# Editing a nanobody against a Ruminococcus DUF3846 protein

The starting design is a 114-residue nanobody (VHH) that sits against a mostly helical patch of its target, a DUF3846 domain-containing protein from Ruminococcus.

Target sequence: MKVLIETPEDSLSLENEVIKAVSEGAEHCFPLERLEEAVVITTDMGPFYDDMGLALRMDDGTAVFILSGHRDYDPFLFQQLSKSIEIDYEAIIQASACTDNKIFRIYKRD

Starting nanobody: QVQLQESGGGLVQAGGSLRLSCAASGSTISNLPSGWYRQAPGKQREFVAISYKSSSYYAGSVKGRFTISRDNAKNTVYLQMNSLEPEDTAVYYCNVQESITHYWGQGTQVTVSA

A model of the two together, with the target as the first chain:
């Protein structure tokens, strides 16, 4: 299943160790312990479109995706997720400078 | 325990510059993610910039205008703010991460007048 955080009405947060994603009016809740992997995906779409996004893969194959231009991207990544798991800041920075189609892993459950 | 003390805030006209300092004590921060957040009146605290090792990342609204840097001998992280705009008016907070623990300073006020 894919959960896309695209519009201003969509939202993503980490509340009480639960990832809460609202997409197309539907609420999806994932306990953080179900998070298997987080990656930043970059594209070559250029400066006129968001060229970076965060993908969260759950242990059942569900993916939650948020574009870097969405208002919840920075708060989720730097203020919420970072308080509960160790994210790879070097990978995040490399992704922000990338202009090619690439995947940068920032977290993997052991 | 890490204690953080910000300084360098003040009143500046639009287009002006300020340099913020965050002096850390209690632990060495040279290998810790260290950065800046800000909170404008009536708004939530927002990410501004973070430095880790020799690399840095910026919020889109400040990229190209703000520069984060370090002086490891002084256990200090800096934020150089250029081309300031009224929208940059906020209390600026230093943040240091040790694993999943976040340490915060008390904040320094930056006010940008039109």
């Amino acid at each position: 299943m894919k959960v896309l955080i695209e519009t201003p009405e969509d939202s993503l947060s980490l509340e009480n160790e639960v990832i809460k994603a609202v997409s197309e009016g539907a609420e999806h809740c994932f306990p953080l312990e179900r998070l298997e992997e987080a990656v930043v995906i970059t594209t070559d779409m250029g400066p006129f479109y968001d060229d970076m996004g965060l993908a969260l893969r759950m242990d059942d194959g569900t993916a939650v995706f948020i574009l870097s231009g969405h208002r919840d991207y920075d708060p989720f990544l730097f203020q919420q997720l970072s308080k509960s798991i160790e994210i790879d800041y070097e990978a995040i920075i490399q992704a922000s400078a990338c202009t090619d189609n690439k995947i940068f892993r920032i977290y993997k459950r052991d | 325990q890490v204690q953080l003390q910000e300084s360098g805030g003040g009143l500046v006209q639009a287009g002006g510059s300020l340099r913020l300092s965050c002096a850390a004590s209690g632990s060495t921060i040279s290998n810790l993610p260290s950065g800046w957040y800000r909170q404008a009146p009536g708004k939530q605290r927002e990410f501004v910039a973070i430095s880790y090792k020799s690399s840095s990342y910026y919020a889109g609204s400040v990229k190209g205008r703000f520069t984060i840097s370090r002086d490891n001998a002084k256990n200090t992280v800096y934020l150089q703010m250029n081309s300031l705009e009224p929208e940059d008016t906020a209390v600026y907070y230093c943040n240091v991460q040790e694993s999943i623990t976040h340490y915060w300073g008390q904040g320094t006020q930056v006010t940008v007048s039109a």

Numbering runs sequentially along each chain, with no antibody scheme. All structures and effects here come from computational prediction, and none has been measured.

The binder's framework residues Y37, R45 and F47 cover target D74, F78 and Q79. Binder P33, I50, Y52 and Q97 gather around target Y89. CDR2 also forms a salt bridge from K53 to target E90 and reaches I93 and S96, while CDR3 lies along target S82 through E86. Each candidate is made from the best design so far, which I call the template.

## 1. S55->A

Binder S55, in CDR2, rests against I93 on a target helix. Carrying S55->A, the binder is predicted to bind like the template, which stays unchanged. Alanine still touches I93, so the serine hydroxyl seems to add little.

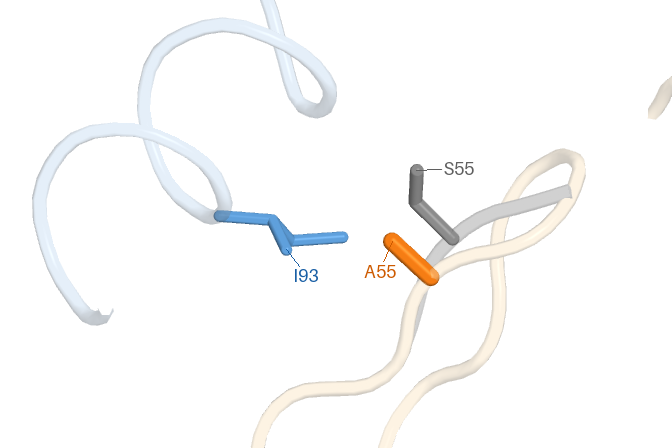
S55->A beside target I93, with the old side chain in gray, the new one in orange and the target's residues in blue. Here and below, any dashes link polar atoms that lie close in one sampled model; the text goes by what most predictions agree on, which may be fewer bonds.

## 2. I100->F

Binder I100, in CDR3, lies against target K83, S84 and I85, where a helix runs into a loop. Predicted affinity for the I100->F variant drops sharply, and isoleucine stays. No reliable complex emerges, perhaps because a rigid aromatic ring is too bulky for this spot.

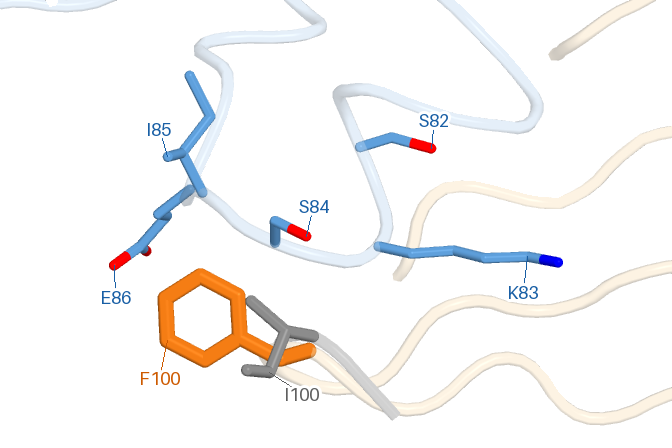
I100->F with target residues S82 through E86.

## 3. H102->K

Binder H102, also in CDR3, hydrogen-bonds to target S82 and leans on K83. If H102->K is tested, it is expected to come out far behind the template. The model cannot place this variant with confidence. Lysine would put a positive charge beside target K83 and give up the ring's hydrogen-bonding geometry, and either could hurt.

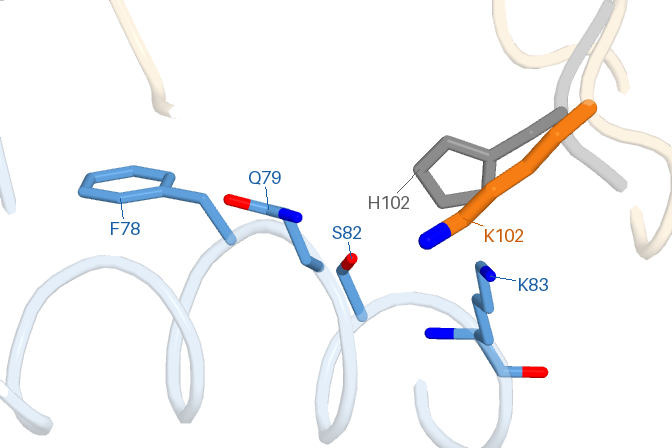
H102->K laid onto the template's pose, near target F78, Q79, S82 and K83.

## 4. S55->V

This edit puts valine in place of the binder serine that touches target I93. The S55->V variant probably binds much worse, according to the prediction, and is dropped. Its placement is uncertain. Valine beside isoleucine sounds like a natural hydrophobic match, but branching so near the backbone may crowd or strain the CDR2 turn.

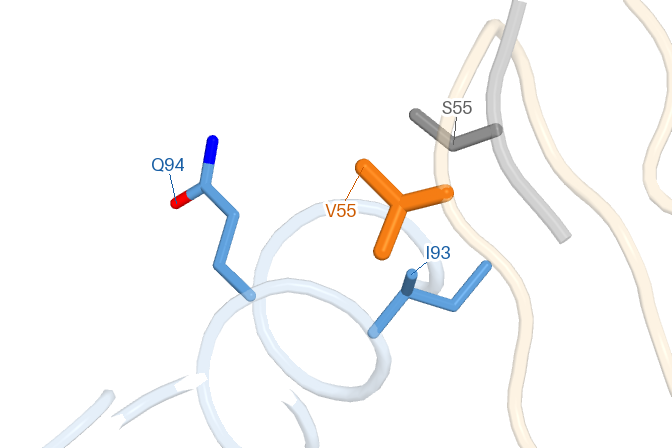
S55->V next to target I93 and Q94.

## 5. P33->I

Binder P33, in CDR1, sits against the ring of target Y89. With P33->I, the binder is predicted to bind far worse than the template, so proline stays. There is no dependable pose to inspect. Proline both restrains the backbone and offers a compact surface to an aromatic ring, and isoleucine may fail at either job.

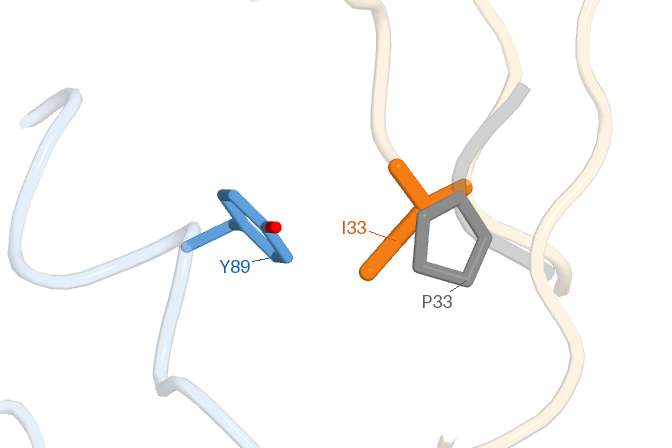
P33->I beside target Y89.

## 6. H102->R

Arginine now replaces the binder histidine that bonds to target S82 and contacts K83. Predicted affinity for the H102->R variant falls steeply, and the edit is discarded. As with lysine, the binding mode is unresolved. Together they suggest that long, positive side chains suit this place beside target K83 poorly.

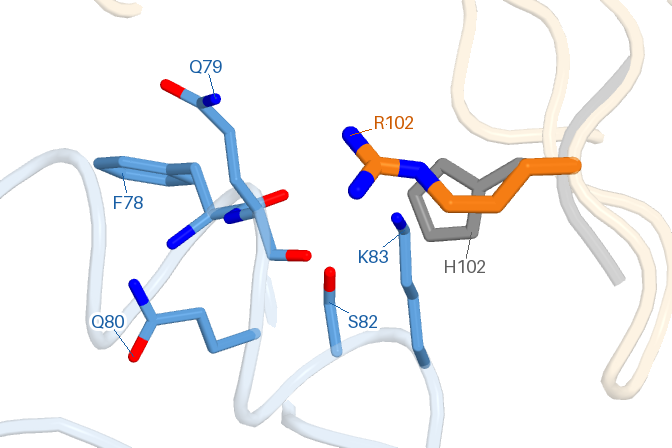
H102->R laid onto the template's pose, near target F78, Q79, Q80, S82 and K83.

## 7. Y57->L

Binder Y57, in CDR2, contacts target F78 and S96. If Y57->L is tested, the prediction puts it ahead of the template, so it becomes the new template. Leucine keeps the F78 contact and lets go of S96. A smaller, purely nonpolar side chain plausibly fits beside the phenylalanine more comfortably, even though it reaches less of the target.

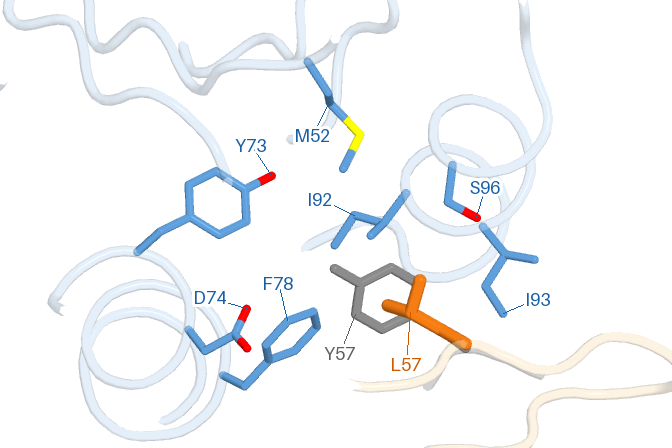
Y57->L among target residues including D74, F78, I92, I93 and S96.

## 8. S55->T

On the template carrying L57, binder S55 still meets target I93, and this edit adds a methyl group to it. The S55->T variant is modelled as binding much worse, and serine stays. No trustworthy pose results. Threonine keeps a hydroxyl but branches like valine, which points to shape as the likely problem.

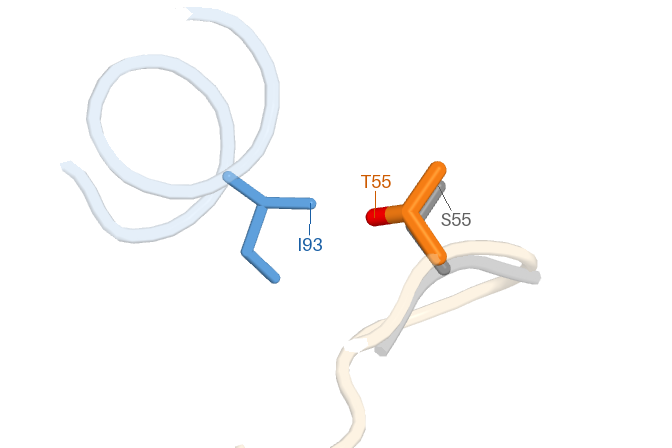
S55->T beside target I93.

## 9. S99->Y

Binder S99, in CDR3, touches and hydrogen-bonds to E86 in the target's loop. Carrying S99->Y, the binder is expected to bind far worse than the template, and the edit is left out. The model finds no convincing arrangement. Tyrosine also has a hydroxyl, but holds it much farther out, on a ring that may not fit.

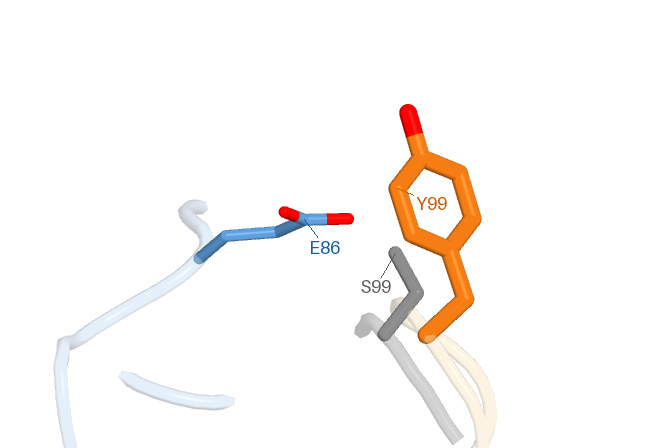
S99->Y laid onto the template's pose, near target E86.

## 10. S56->G

Binder S56, in CDR2, only grazes target I93. Predicted affinity for the S56->G variant goes up, and the template now carries both G56 and L57. Glycine also makes only marginal contact with I93, but neighbouring binder L57 gains a contact with target I92. The extra backbone freedom may let the leucine settle further into the hydrophobic patch.

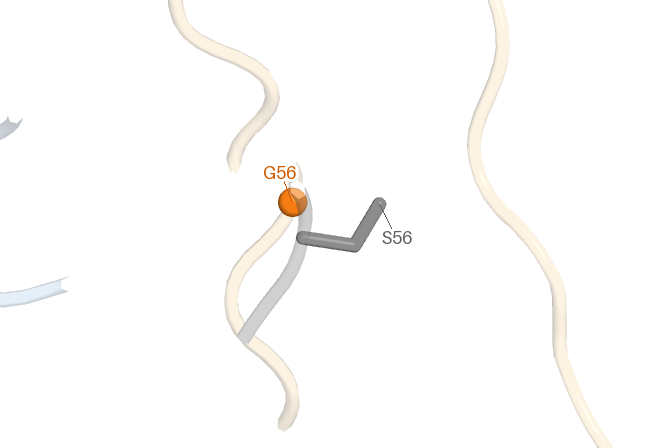
S56->G, with no target residue close enough to be drawn.

## 11. I100->T

Threonine replaces the binder isoleucine lying along target K83, S84 and I85. If I100->T is tested, it is predicted to come out level with the template, which keeps isoleucine. Threonine touches the same residues. Both side chains branch at the beta carbon, so a compact, branched shape may matter more here than being fully hydrophobic.

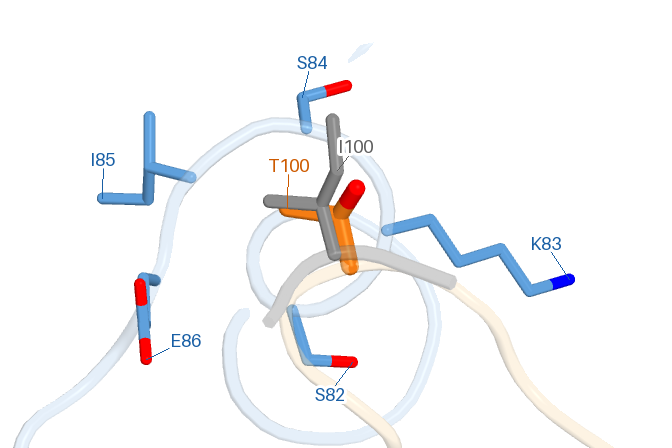
I100->T with target residues S82 through E86.

## 12. I100->Q

Binder I100, against target K83 through I85, now becomes glutamine. The I100->Q variant probably binds much worse, going by the model, and is not kept.

Glutamine retains those contacts and hydrogen-bonds to the backbone of target S84, while binder Q97 gains a bond to the backbone of target S82. However, binder L57 loses target I92. The longer side chain may shift the whole nanobody, with the new polar bonds failing to repay the disturbed fit.

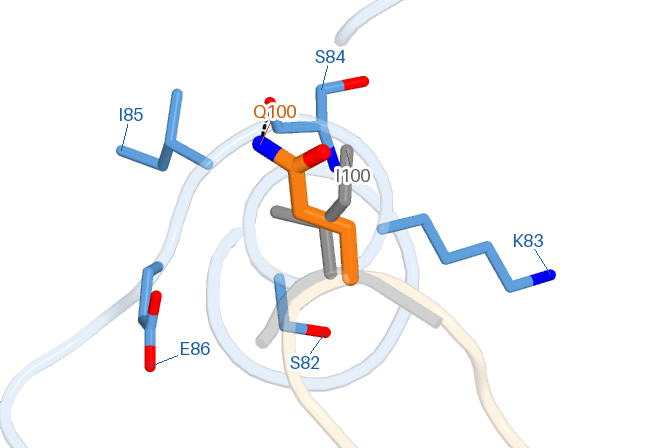
I100->Q with target residues S82 through E86.

## 13. I50->M

In the current template, binder I50 in CDR2 touches both target F78 and Y89. With I50->M, the binder is computed to bind far worse, so isoleucine stays. Methionine reaches the same rings, and the contacts alone don't explain the loss. Its flexible chain may simply fill the space less snugly.

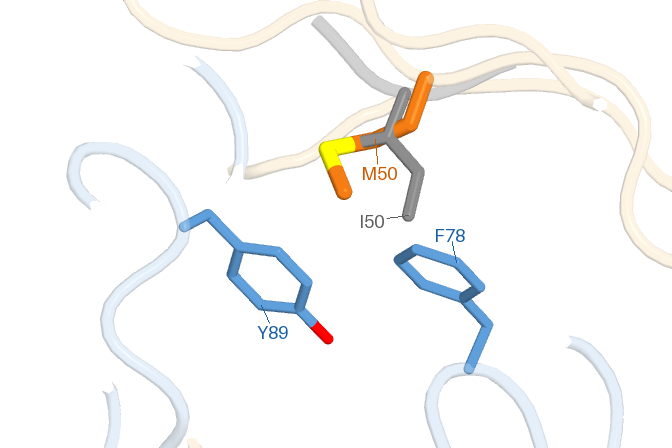
I50->M with target F78 and Y89.

## 14. Q97->Y

Binder Q97, in CDR3, lies against target Y89 and hydrogen-bonds to it. Predicted affinity for the Q97->Y variant goes down a long way, and glutamine is retained. The complex can no longer be modelled reliably. Target Y89 is already surrounded by binder side chains, so another ring may crowd it while sacrificing the amide's hydrogen bond.

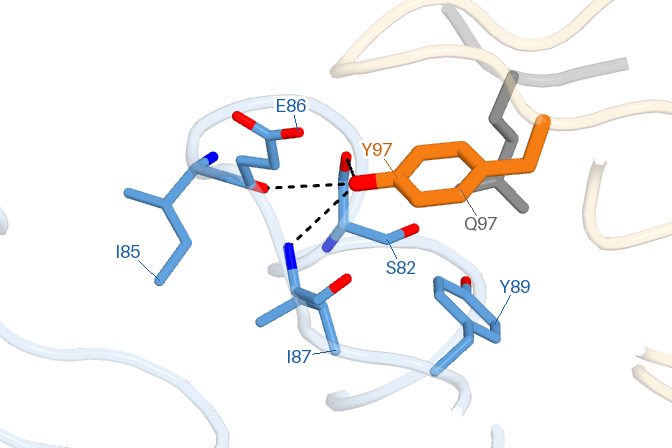
Q97->Y near target S82, I85, E86, I87 and Y89.

## 15. S99->Y

This edit returns on the template carrying G56, where binder S99 only brushes target S82 and E86. If S99->Y is tested here, it is expected to finish well behind the template, and serine stays. Again no credible pose appears. With no serine hydrogen bond to lose this time, tyrosine's bulk or its effect on the loop looks the likelier cause.

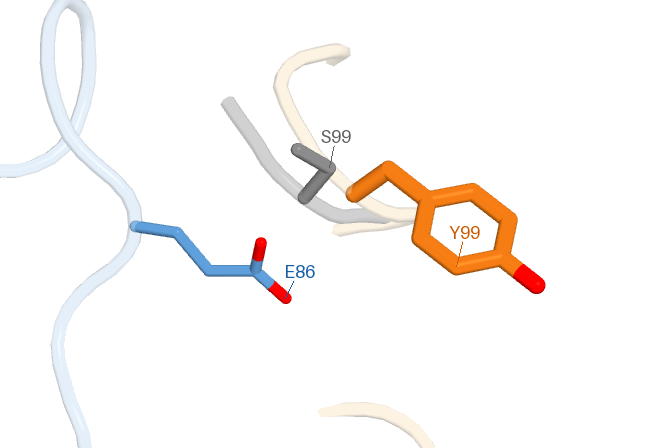
S99->Y laid onto the template's pose, beside target E86.

## 16. S55->L

Leucine takes the place of binder S55, against target I93. The S55->L variant is predicted to bind worse, and the template is unchanged. Leucine does contact I93, and the loss is milder than with valine or threonine, though those were tried on earlier templates. Extra bulk seems unwelcome, especially when it branches next to the backbone.

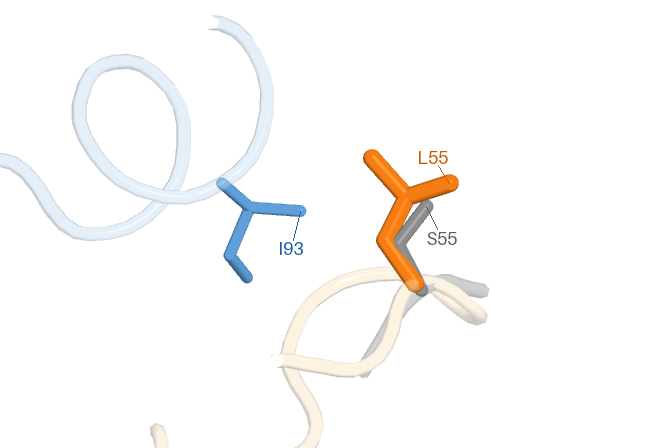
S55->L beside target I93.

## 17. L57->D

Binder L57 nestles against target F78 and I92. Carrying L57->D, the binder is predicted to bind far worse than the template, so leucine remains. The model cannot settle on a pose. Aspartate would press a charge into a nonpolar patch, probably shedding water without finding a partner to compensate.

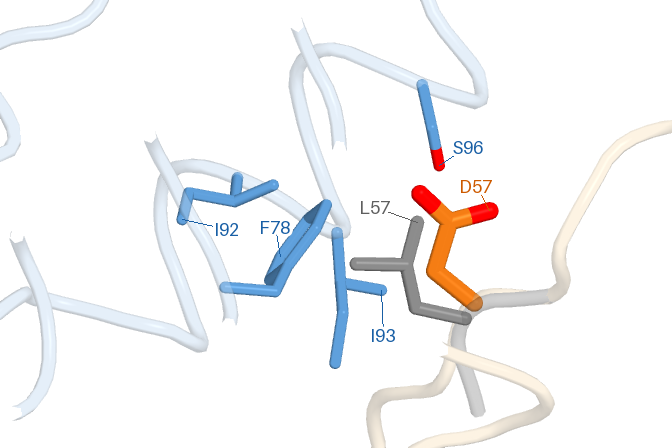
L57->D laid onto the template's pose, near target F78, I92, I93 and S96.

## 18. S55->G

This edit removes the side chain of binder S55, which meets target I93. Predicted affinity for the S55->G variant rises, and G55 joins G56 and L57 in the template. Glycine hardly touches I93, so added contact there is not the explanation. It may instead relax the CDR2 turn, consistent with alanine being neutral and every larger replacement doing worse.

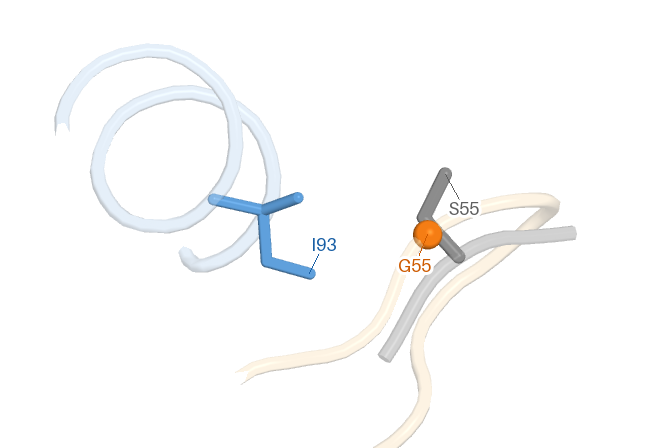
S55->G beside target I93.

## 19. I100->H

Histidine replaces binder I100, which still lies along target K83, S84 and I85. If I100->H is tested, the model expects it far behind the template, and it is not adopted. Histidine keeps S84 and I85, loses K83, and reaches E86, hydrogen-bonding to its backbone. As with glutamine, a new hydrogen bond apparently cannot replace the fit of a compact, branched side chain.

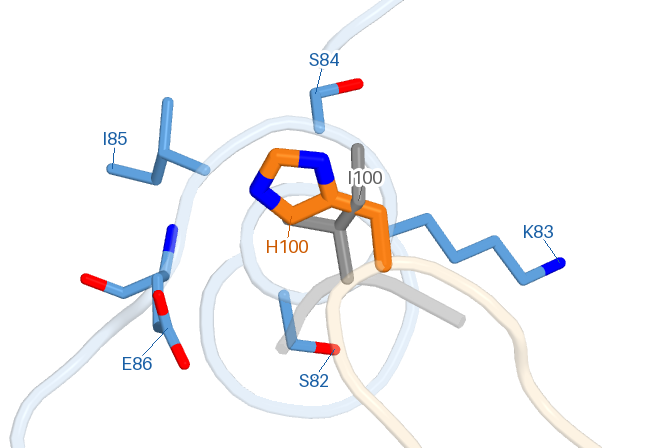
I100->H with target residues S82 through E86.

## The resulting design

The best design is candidate 18, which combines S55->G, S56->G and Y57->L, all in CDR2. It is predicted to bind far better than the starting nanobody, with a confidently modelled interface.

Final nanobody: QVQLQESGGGLVQAGGSLRLSCAASGSTISNLPSGWYRQAPGKQREFVAISYKSGGLYAGSVKGRFTISRDNAKNTVYLQMNSLEPEDTAVYYCNVQESITHYWGQGTQVTVSA

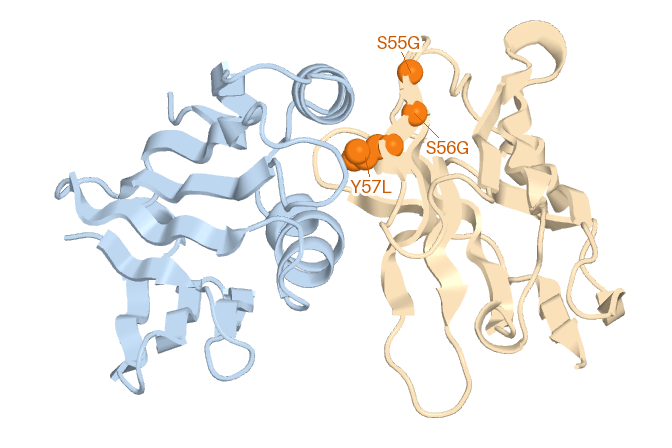
The whole final complex, with the target in pale blue, the binder in pale orange and the side chains that differ from the start as orange spheres.

## What this target wants from a binder

The predictions favor close nonpolar contact around target F78, Y89 and I92. That means leucine at binder 57 rather than tyrosine or aspartate, isoleucine at 50 and proline at 33, with Q97 hydrogen-bonding to target Y89. Next to target I93, they favor glycine at binder 55 and 56, probably for backbone freedom, and disfavor valine, threonine or leucine at 55.

Along target S82 through E86, the predictions favor a compact, beta-branched residue at binder 100, either isoleucine or threonine. They also favor histidine at 102, which bonds to the side chain and backbone of target S82. Avoid lysine or arginine at 102, tyrosine at 97 or 99, and phenylalanine, histidine or glutamine at 100.

Binder Y37, R45 and F47 hold target D74, F78 and Q79, while binder Y52 contacts target Y89 and E90, and binder K53 pairs with E90. None of these was edited, so their importance is inferred from the modelled contacts alone. Across the edited positions, every predicted gain comes from a smaller side chain in CDR2, and neither added bulk nor an extra hydrogen bond brings an improvement.